Designing a minibinder against a Xanthomonas XVIPCD domain

The target is an X-Tfes XVIPCD domain-containing protein from Xanthomonas, and the sequence used may cover just one domain of it. Its site combines a largely hydrophobic patch of strands with neighbouring loops.

Target sequence: MPPRQGAVSPLQDPLHRQAEDAVRRLEQGLGRDYDANSARLAASSAHLAKEHGLSRIDHVVLSEKTKSVQQGENVFVIEGALSDPAHKMAHMKTNDAIAQPVEQSLAQLQALGETQRQQQSQQQEQQEQQREQSITPQHRMV

Starting binder, 74 residues: QSEEEKILEEIFGDEDAYQYILNNGLSEKQKSDFRNLRFQFKQGVLSAKDIVKANPDLVKVLKKLAKEFKKLKQ

Structure prediction before any mutation:
Amino acid sequence: MPPRQGAVSPLQDPLHRQAEDAVRRLEQGLGRDYDANSARLAASSAHLAKEHGLSRIDHVVLSEKTKSVQQGENVFVIEGALSDPAHKMAHMKTNDAIAQPVEQSLAQLQALGETQRQQQSQQQEQQEQQREQSITPQHRMV
Amino acid sequence: QSEEEKILEEIFGDEDAYQYILNNGLSEKQKSDFRNLRFQFKQGVLSAKDIVKANPDLVKVLKKLAKEFKKLKQ
Repeated sequence: MPPRQGAVSPLQDPLHRQAEDAVRRLEQGLGRDYDANSARLAASSAHLAKEHGLSRIDHVVLSEKTKSVQQGENVFVIEGALSDPAHKMAHMKTNDAIAQPVEQSLAQLQALGETQRQQQSQQQEQQEQQREQSITPQHRMV
Repeated sequence: QSEEEKILEEIFGDEDAYQYILNNGLSEKQKSDFRNLRFQFKQGVLSAKDIVKANPDLVKVLKKLAKEFKKLKQ
């Protein structure tokens, strides 16, 4: 059985679902309701994660005030445990993340996913063509 | 606030201390961990308390190196 191909209906990108869950936890921890800005942040976070090669989103957190950073100035999207030094992460300005409509961020997420799949398929086809030149027979198996 | 927390805040906020520690006495994994933790600390994502709690062995090494750096500055 081929892996996860031929889905019956358009599926929400797993990164988007994970971002929504992480942002809901962020808002709950801040004592805030999930609102339109939360939805924009989740969609932007999903796109940022895919853009930076994250395979999942475990946390979305806001920066705290420091000498050089205002409270909540940056948002961080994290794969892995927050305090695990080996986690993967990406960040952006919070104001940028909430400035873009959800639909635009989701369109970018979808387009990036399609581009990445096409590039991977082309690289695989080129590698298979090079191996065929090395006299390794390939036959379709039914 | 513990001594380890104060030391972390000092070394993360002092570029000279940070560079000394990064380049002396850490394994490649410890260097990567140290860079990541400093970045998150400076961005306000992790507190010194969070780092000490989750990384006790690394913090012991960082404390030793921080004391060596202070001796070199004298």

All structures and binding outcomes here were computed, and none was measured. Every binder residue discussed is numbered below 60, and every target residue above 60.

Initially, Asp33, Asn36 and Leu37 of binder helix 3 gathered around the target's loop residue Pro85. Phe39 lay against the strand residues Phe76, Met89 and His91, while Gln40 hydrogen bonded to His87. Val45, in the following binder loop, touched Val61 and Phe76, and Leu46 of helix 4 met Leu82 and Ser83. Each design was built on the running best and compared with it.

F39K/V45A ranked worse than the starting binder. No reliable pose emerged, so the new contacts were unknown. Both substitutions took hydrophobic surface away from residues that had covered the target's Phe76, a plausible cost on a nonpolar patch.

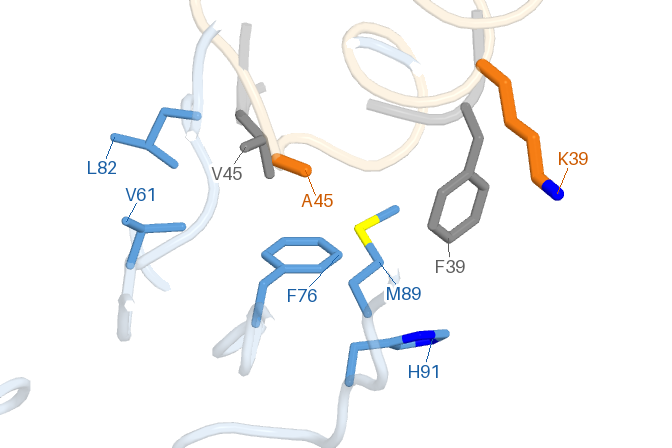
V45A and F39K near target Val61, Phe76 and Met89, with old side chains gray, new ones orange and target residues blue. Here and below, any dashes link polar atoms that lie close in one sampled model; some don't hold up in repeat predictions, and the text doesn't count them.

D33A/N36F/L37Q had a strongly negative predicted effect and also left the pose uncertain. All three helix 3 residues had contacted the target's Pro85, Asn36 through a hydrogen bond to its backbone. Phenylalanine cannot supply that bond and glutamine is more polar than leucine, but their separate costs were unresolved.

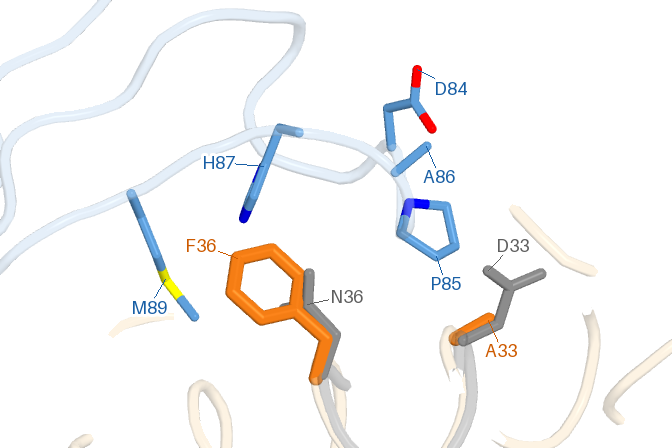
N36F and D33A laid onto the earlier pose, beside target Asp84, Pro85 and His87.

With K42E/Q43E/D50I, the modelled interface improved, giving a new running best. Glu42 kept the backbone hydrogen bond to the target's Thr66, and Glu43 stayed against Phe76 but lost the bond to Asn74. Ile50 grazed Ser83, where aspartate had made no stable contact. Elsewhere, binder Glu9 gained a salt bridge to Lys67 and Val45 reached Met89, while Gln40 left Met89 and Leu46 left Ser83. No single substitution could be credited.

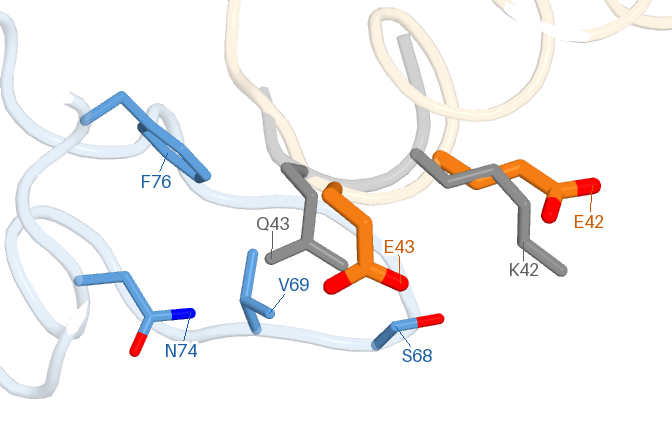
Q43E and K42E with target Ser68, Val69, Asn74 and Phe76.

E9L/E42A/E43Q was predicted to destabilize the complex greatly. It removed three negative charges, including the helix 1 partner of the target's Lys67. Lost electrostatic attraction might have mattered, though without a dependable pose that remained a guess.

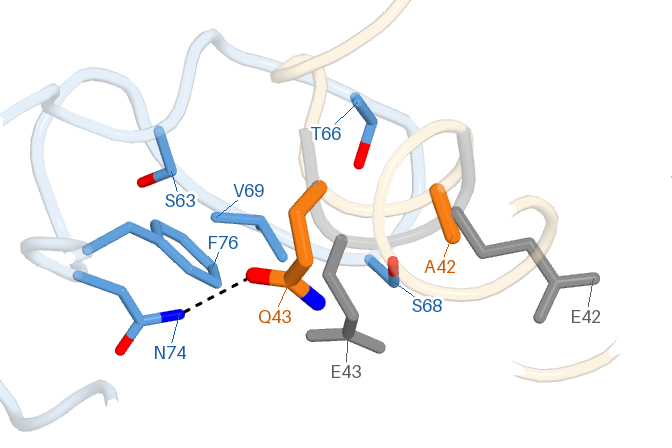
E43Q and E42A with target Thr66, Val69, Asn74 and Phe76.

I21L/Q40W ranked far worse, again with no trustworthy pose. Binder Ile21, in helix 2, had made no steady target contact, whereas Gln40 had hydrogen bonded to His87. Either altered packing within the binder or the bulky new ring could have been responsible.

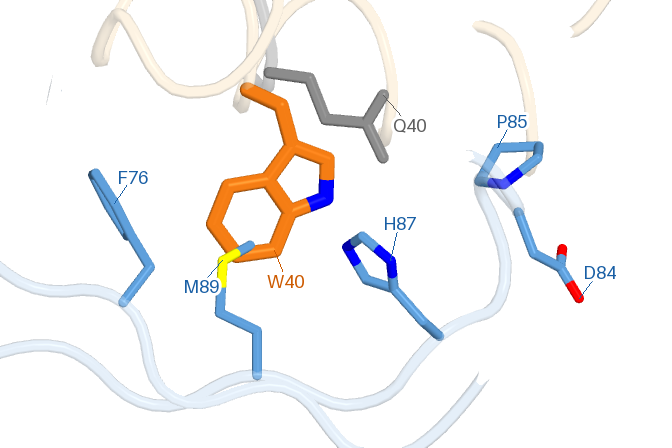
Q40W laid onto the earlier pose, near target Pro85, His87 and Met89.

For Q40W/L46P, the modelled interface improved greatly, and this became the running best. Trp40 packed against the target's His87 and Met89 and hydrogen bonded to the Pro85 backbone. At position 46, leucine had touched Leu82, but proline instead met Val61, Leu62, Glu64 and Phe76. Binder Ser47 took over Leu82 and bonded to His87, and Lys49 formed a salt bridge with Glu64. The Glu9 bridge disappeared, as did the packing of Asn36 and Leu37 against Pro85.

Proline suits the start of a helix and may have helped seat helix 4 in this new arrangement. Since Q40W had also appeared in the preceding design, tryptophan evidently could fit, with an outcome that depended on its accompanying substitution.

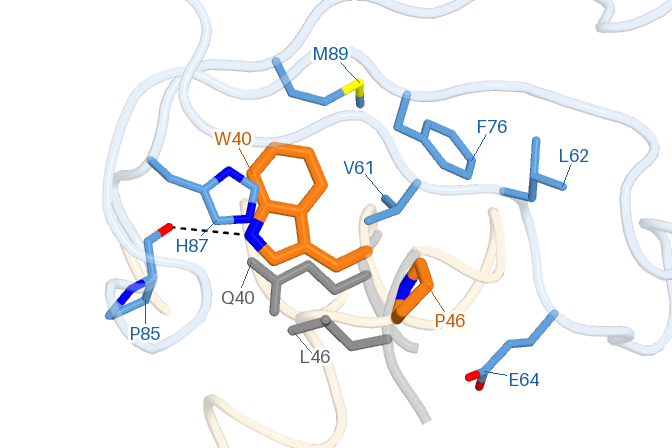
L46P and Q40W with target Val61, Leu62, Glu64, Phe76, Pro85, His87 and Met89.

The predicted effect of D33A/G44A was strongly negative. Ala33 still touched the target's Pro85, but Ala44 merely rested against Glu64, where glycine had made a backbone-to-backbone hydrogen bond. Binder Val45 lost Phe76 and Pro46 lost Val61 and Leu62, although Phe39 and Trp40 gained strand contacts. The loop may need a conformation that glycine adopts most easily, but D33A could also have contributed.

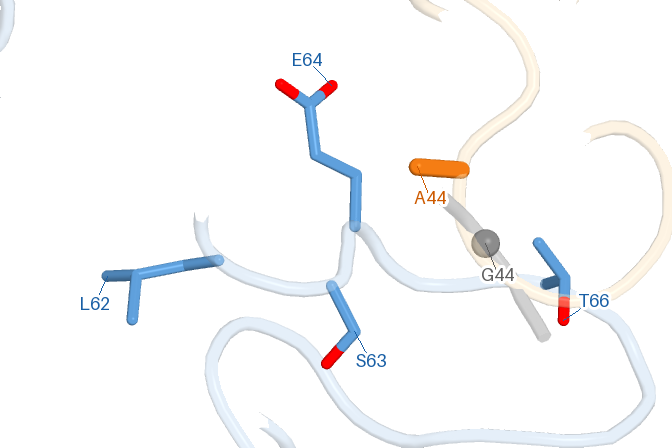
G44A beside target Leu62, Ser63, Glu64 and Thr66.

W40F/L58F was predicted to stabilize the complex and was carried forward. Phe40 gave up the hydrogen bond but packed against the target's Pro85, His87 and Met89, suggesting that an aromatic ring sufficed there. Binder Val45 regained Met89, while Glu43 eased off Phe76 and Asn55 off Pro85. Position 58, in helix 5, had no steady target contact before or after, so any contribution was presumably indirect.

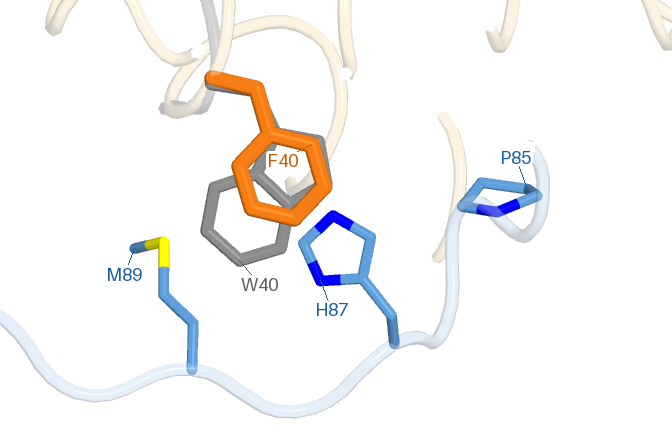
W40F among target Pro85, His87 and Met89.

I7F/F40W/A54S ranked about the same, so the running best stayed. Trp40 recovered its bond to the target's Pro85 backbone, Ser54 only brushed Ser83 where alanine had packed, and position 7 remained off the interface. Binder Pro46 gained Phe76 as Val45 lost Met89. Either aromatic seemed acceptable at 40, which cautions against crediting the previous gain to phenylalanine alone.

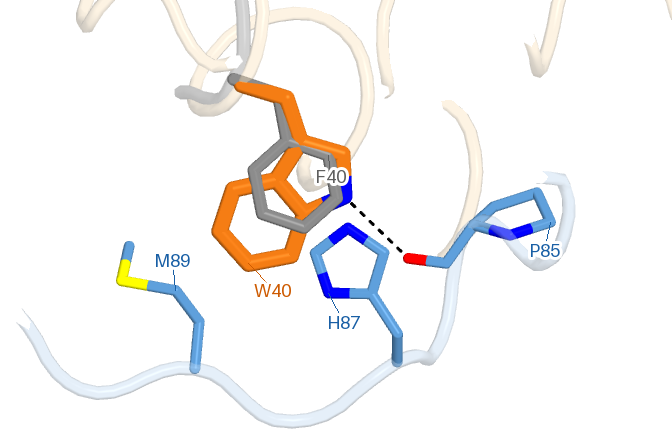
F40W among target Pro85, His87 and Met89.

The modelled interface deteriorated with F41Y/I51F. Binder position 41 only skimmed Thr66 with either ring. Ile51 in helix 4 had fitted along the target's Ser83, Asp84 and Pro85, whereas Phe51 retained only Pro85. Pro46, Ser47 and Ala54 also lost packing, as though the larger side chain had nudged the helix away.

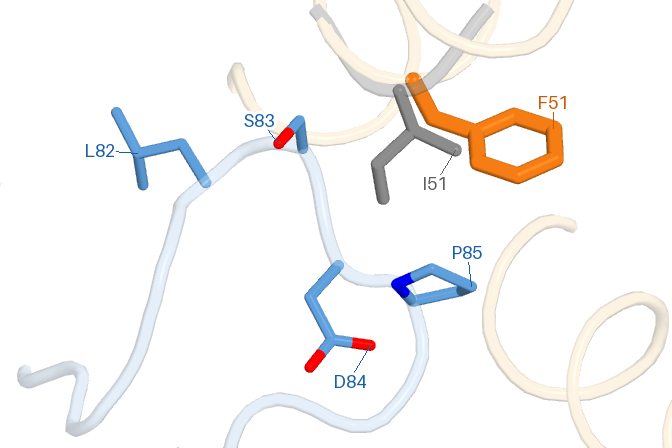
I51F with target Leu82, Ser83, Asp84 and Pro85.

K49E/I51V left the ranking essentially unchanged and was not kept. Glu49 lost the salt bridge to the target's Glu64. Val51 held Ser83 and Pro85 but not Asp84, and binder Ser47 no longer packed against Leu82. The exposed bridge appeared dispensable, and a smaller branched side chain seemed adequate at 51.

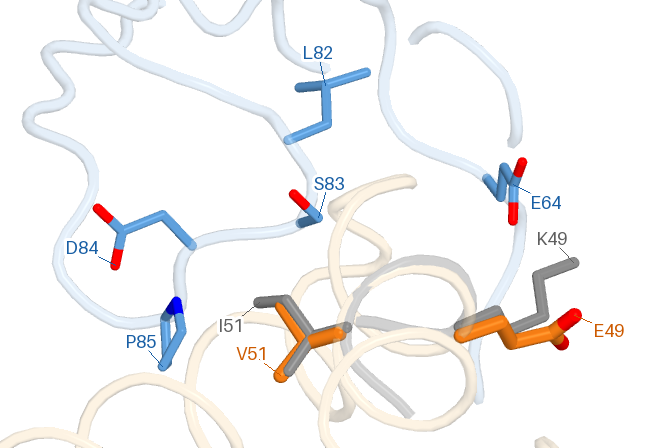
I51V and K49E with target Glu64, Ser83, Asp84 and Pro85.

F40L/I51K was predicted to destabilize the complex severely. Leu40 scarcely reached the target's Met89, where phenylalanine had spanned Pro85, His87 and Met89. Lys51 traded isoleucine's packing for a bond to the Asp84 backbone and contact with His87, while binder Ala54 and Asn55 lost Ser83. The new polar interactions, including one from the Glu42 backbone to Ser68, apparently could not replace close nonpolar packing.

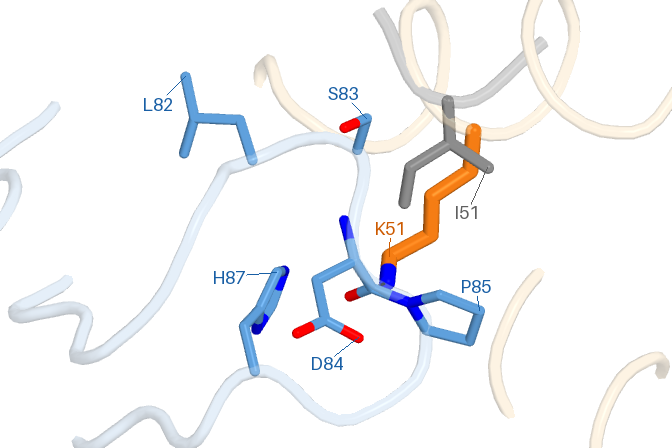
I51K with target Ser83, Asp84, Pro85 and His87.

E42K/A54P ranked much worse. Lys42 made a backbone hydrogen bond to the target's Thr66, which glutamate had only grazed, and Pro54 still touched Ser83. Binder Pro46 lost Leu62 and Ser47 lost its packing against Leu82. These modest shifts did not explain so large a drop. Proline this late in helix 4 may have strained it, though the charge reversal could also have mattered.

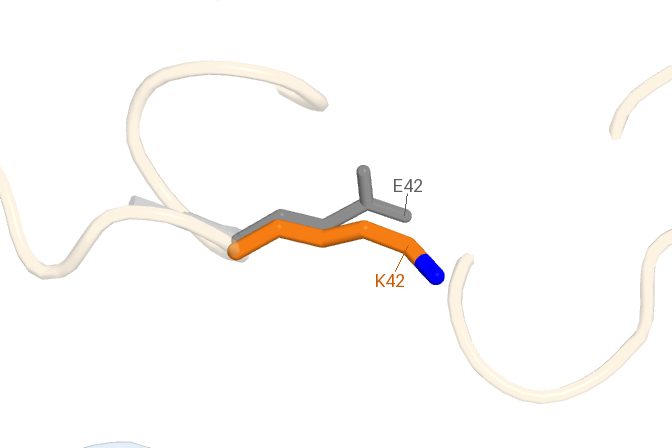
E42K, with no target residue close enough to be drawn.

E42K/P46A/I50E had a large negative predicted effect and yielded no credible pose. Besides reversing the charge at 42, it removed the proline that had met the target's Val61, Leu62 and Glu64. It also put a charge where Ile50 had come to pack against Leu82 and Ser83. Any of these could have been costly.

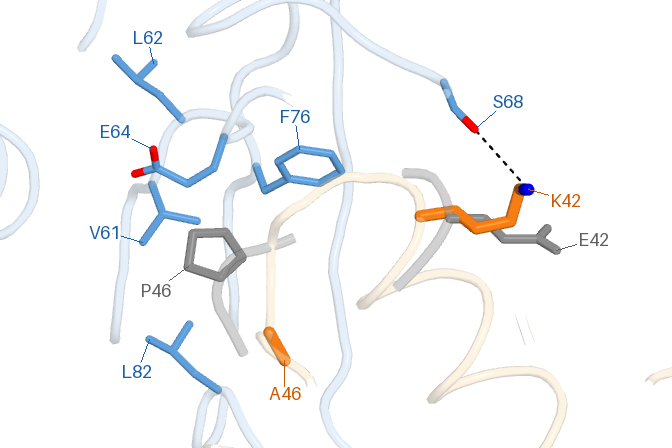
E42K and P46A with target Val61, Leu62, Glu64 and Phe76.

Under G44R/S47N, the modelled interface deteriorated sharply. Arg44 kept the backbone bond to the target's Glu64 and added packing against Glu64 and Thr66. Asn47 kept serine's bond to His87 and added one to the Leu82 backbone, but no longer packed against His87. Binder Glu43 gained Phe76, while Pro46 lost Leu62. The contacts offered little explanation, though loop strain from replacing glycine would fit both this design and the one containing G44A.

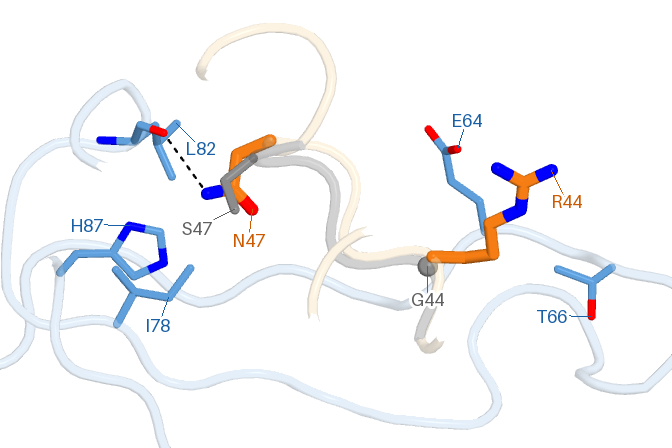
G44R and S47N with target Glu64, Thr66, Leu82 and His87.

The predicted effect of E43Q/A54G was neutral, and the running best stood. Gln43 packed against the target's Phe76, which glutamate had only skimmed. Gly54 lost Ser83, while binder Asn55 gained Pro85. Neither the charge at 43 nor the methyl at 54 looked essential here.

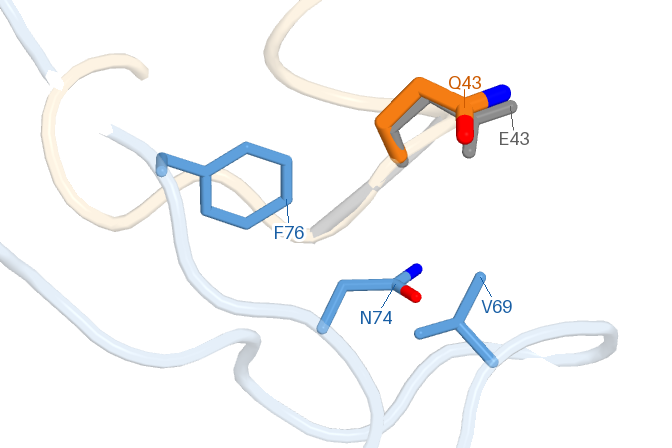
E43Q near target Val69, Asn74 and Phe76.

N36S/I50V/I51V ranked roughly level with the running best. Ser36 lost asparagine's bond to the target's Pro85 backbone. Val50 kept Leu82 and Ser83, Val51 kept Ser83 and Pro85 but not Asp84, and binder Ser47 again lost packing against Leu82. Shorter branched side chains apparently preserved enough of the helix 4 surface.

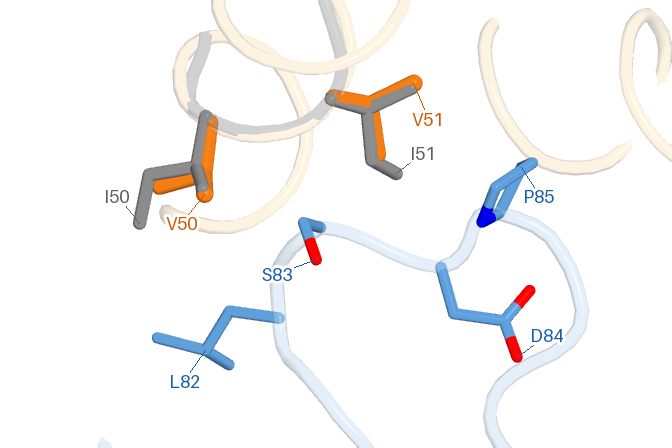
I51V and I50V along target Leu82, Ser83, Asp84 and Pro85.

The overall best was therefore the design produced by W40F/L58F, carrying Q40F/K42E/Q43E/L46P/D50I/L58F relative to the start. It ranked far better than the starting binder, and its interface was predicted with confidence.

Final sequence: QSEEEKILEEIFGDEDAYQYILNNGLSEKQKSDFRNLRFFFEEGVPSAKIIVKANPDFVKVLKKLAKEFKKLKQ

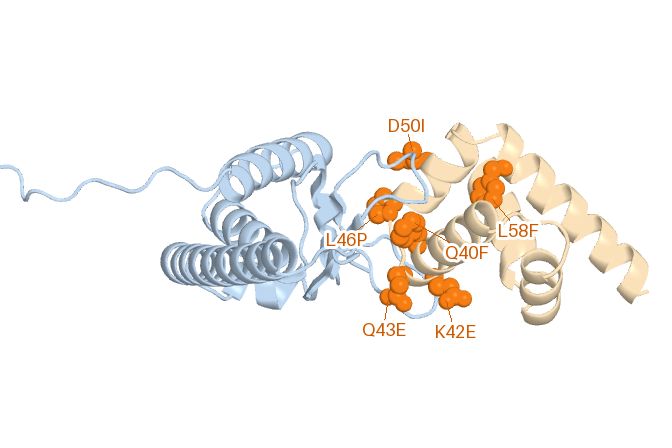
The whole final complex, with the target pale blue, the binder pale orange and side chains that differ from the start as orange spheres.

For this target, the predictions favor an aromatic residue at binder position 40, phenylalanine or tryptophan, against Pro85, His87 and Met89. They favor Phe39 and Val45 on the hydrophobic strands, glycine at 44 pairing with the Glu64 backbone, and proline at 46 against Val61 and Leu62. Along the target's Leu82 to Pro85 loop, they favor serine at 47 beside His87, isoleucine or valine at 50 and 51, and a small residue at 54. The Lys49 salt bridge and Asn36 hydrogen bond appear optional.

The predictions disfavor designs that replace Gly44, shrink 40 to leucine, put an aromatic at 51 or a charge at 50 or 51, or place proline at 54. Designs that replaced Asp33 or Glu42 also ranked worse. Because substitutions always came in groups, each of these preferences is an inference from combined changes.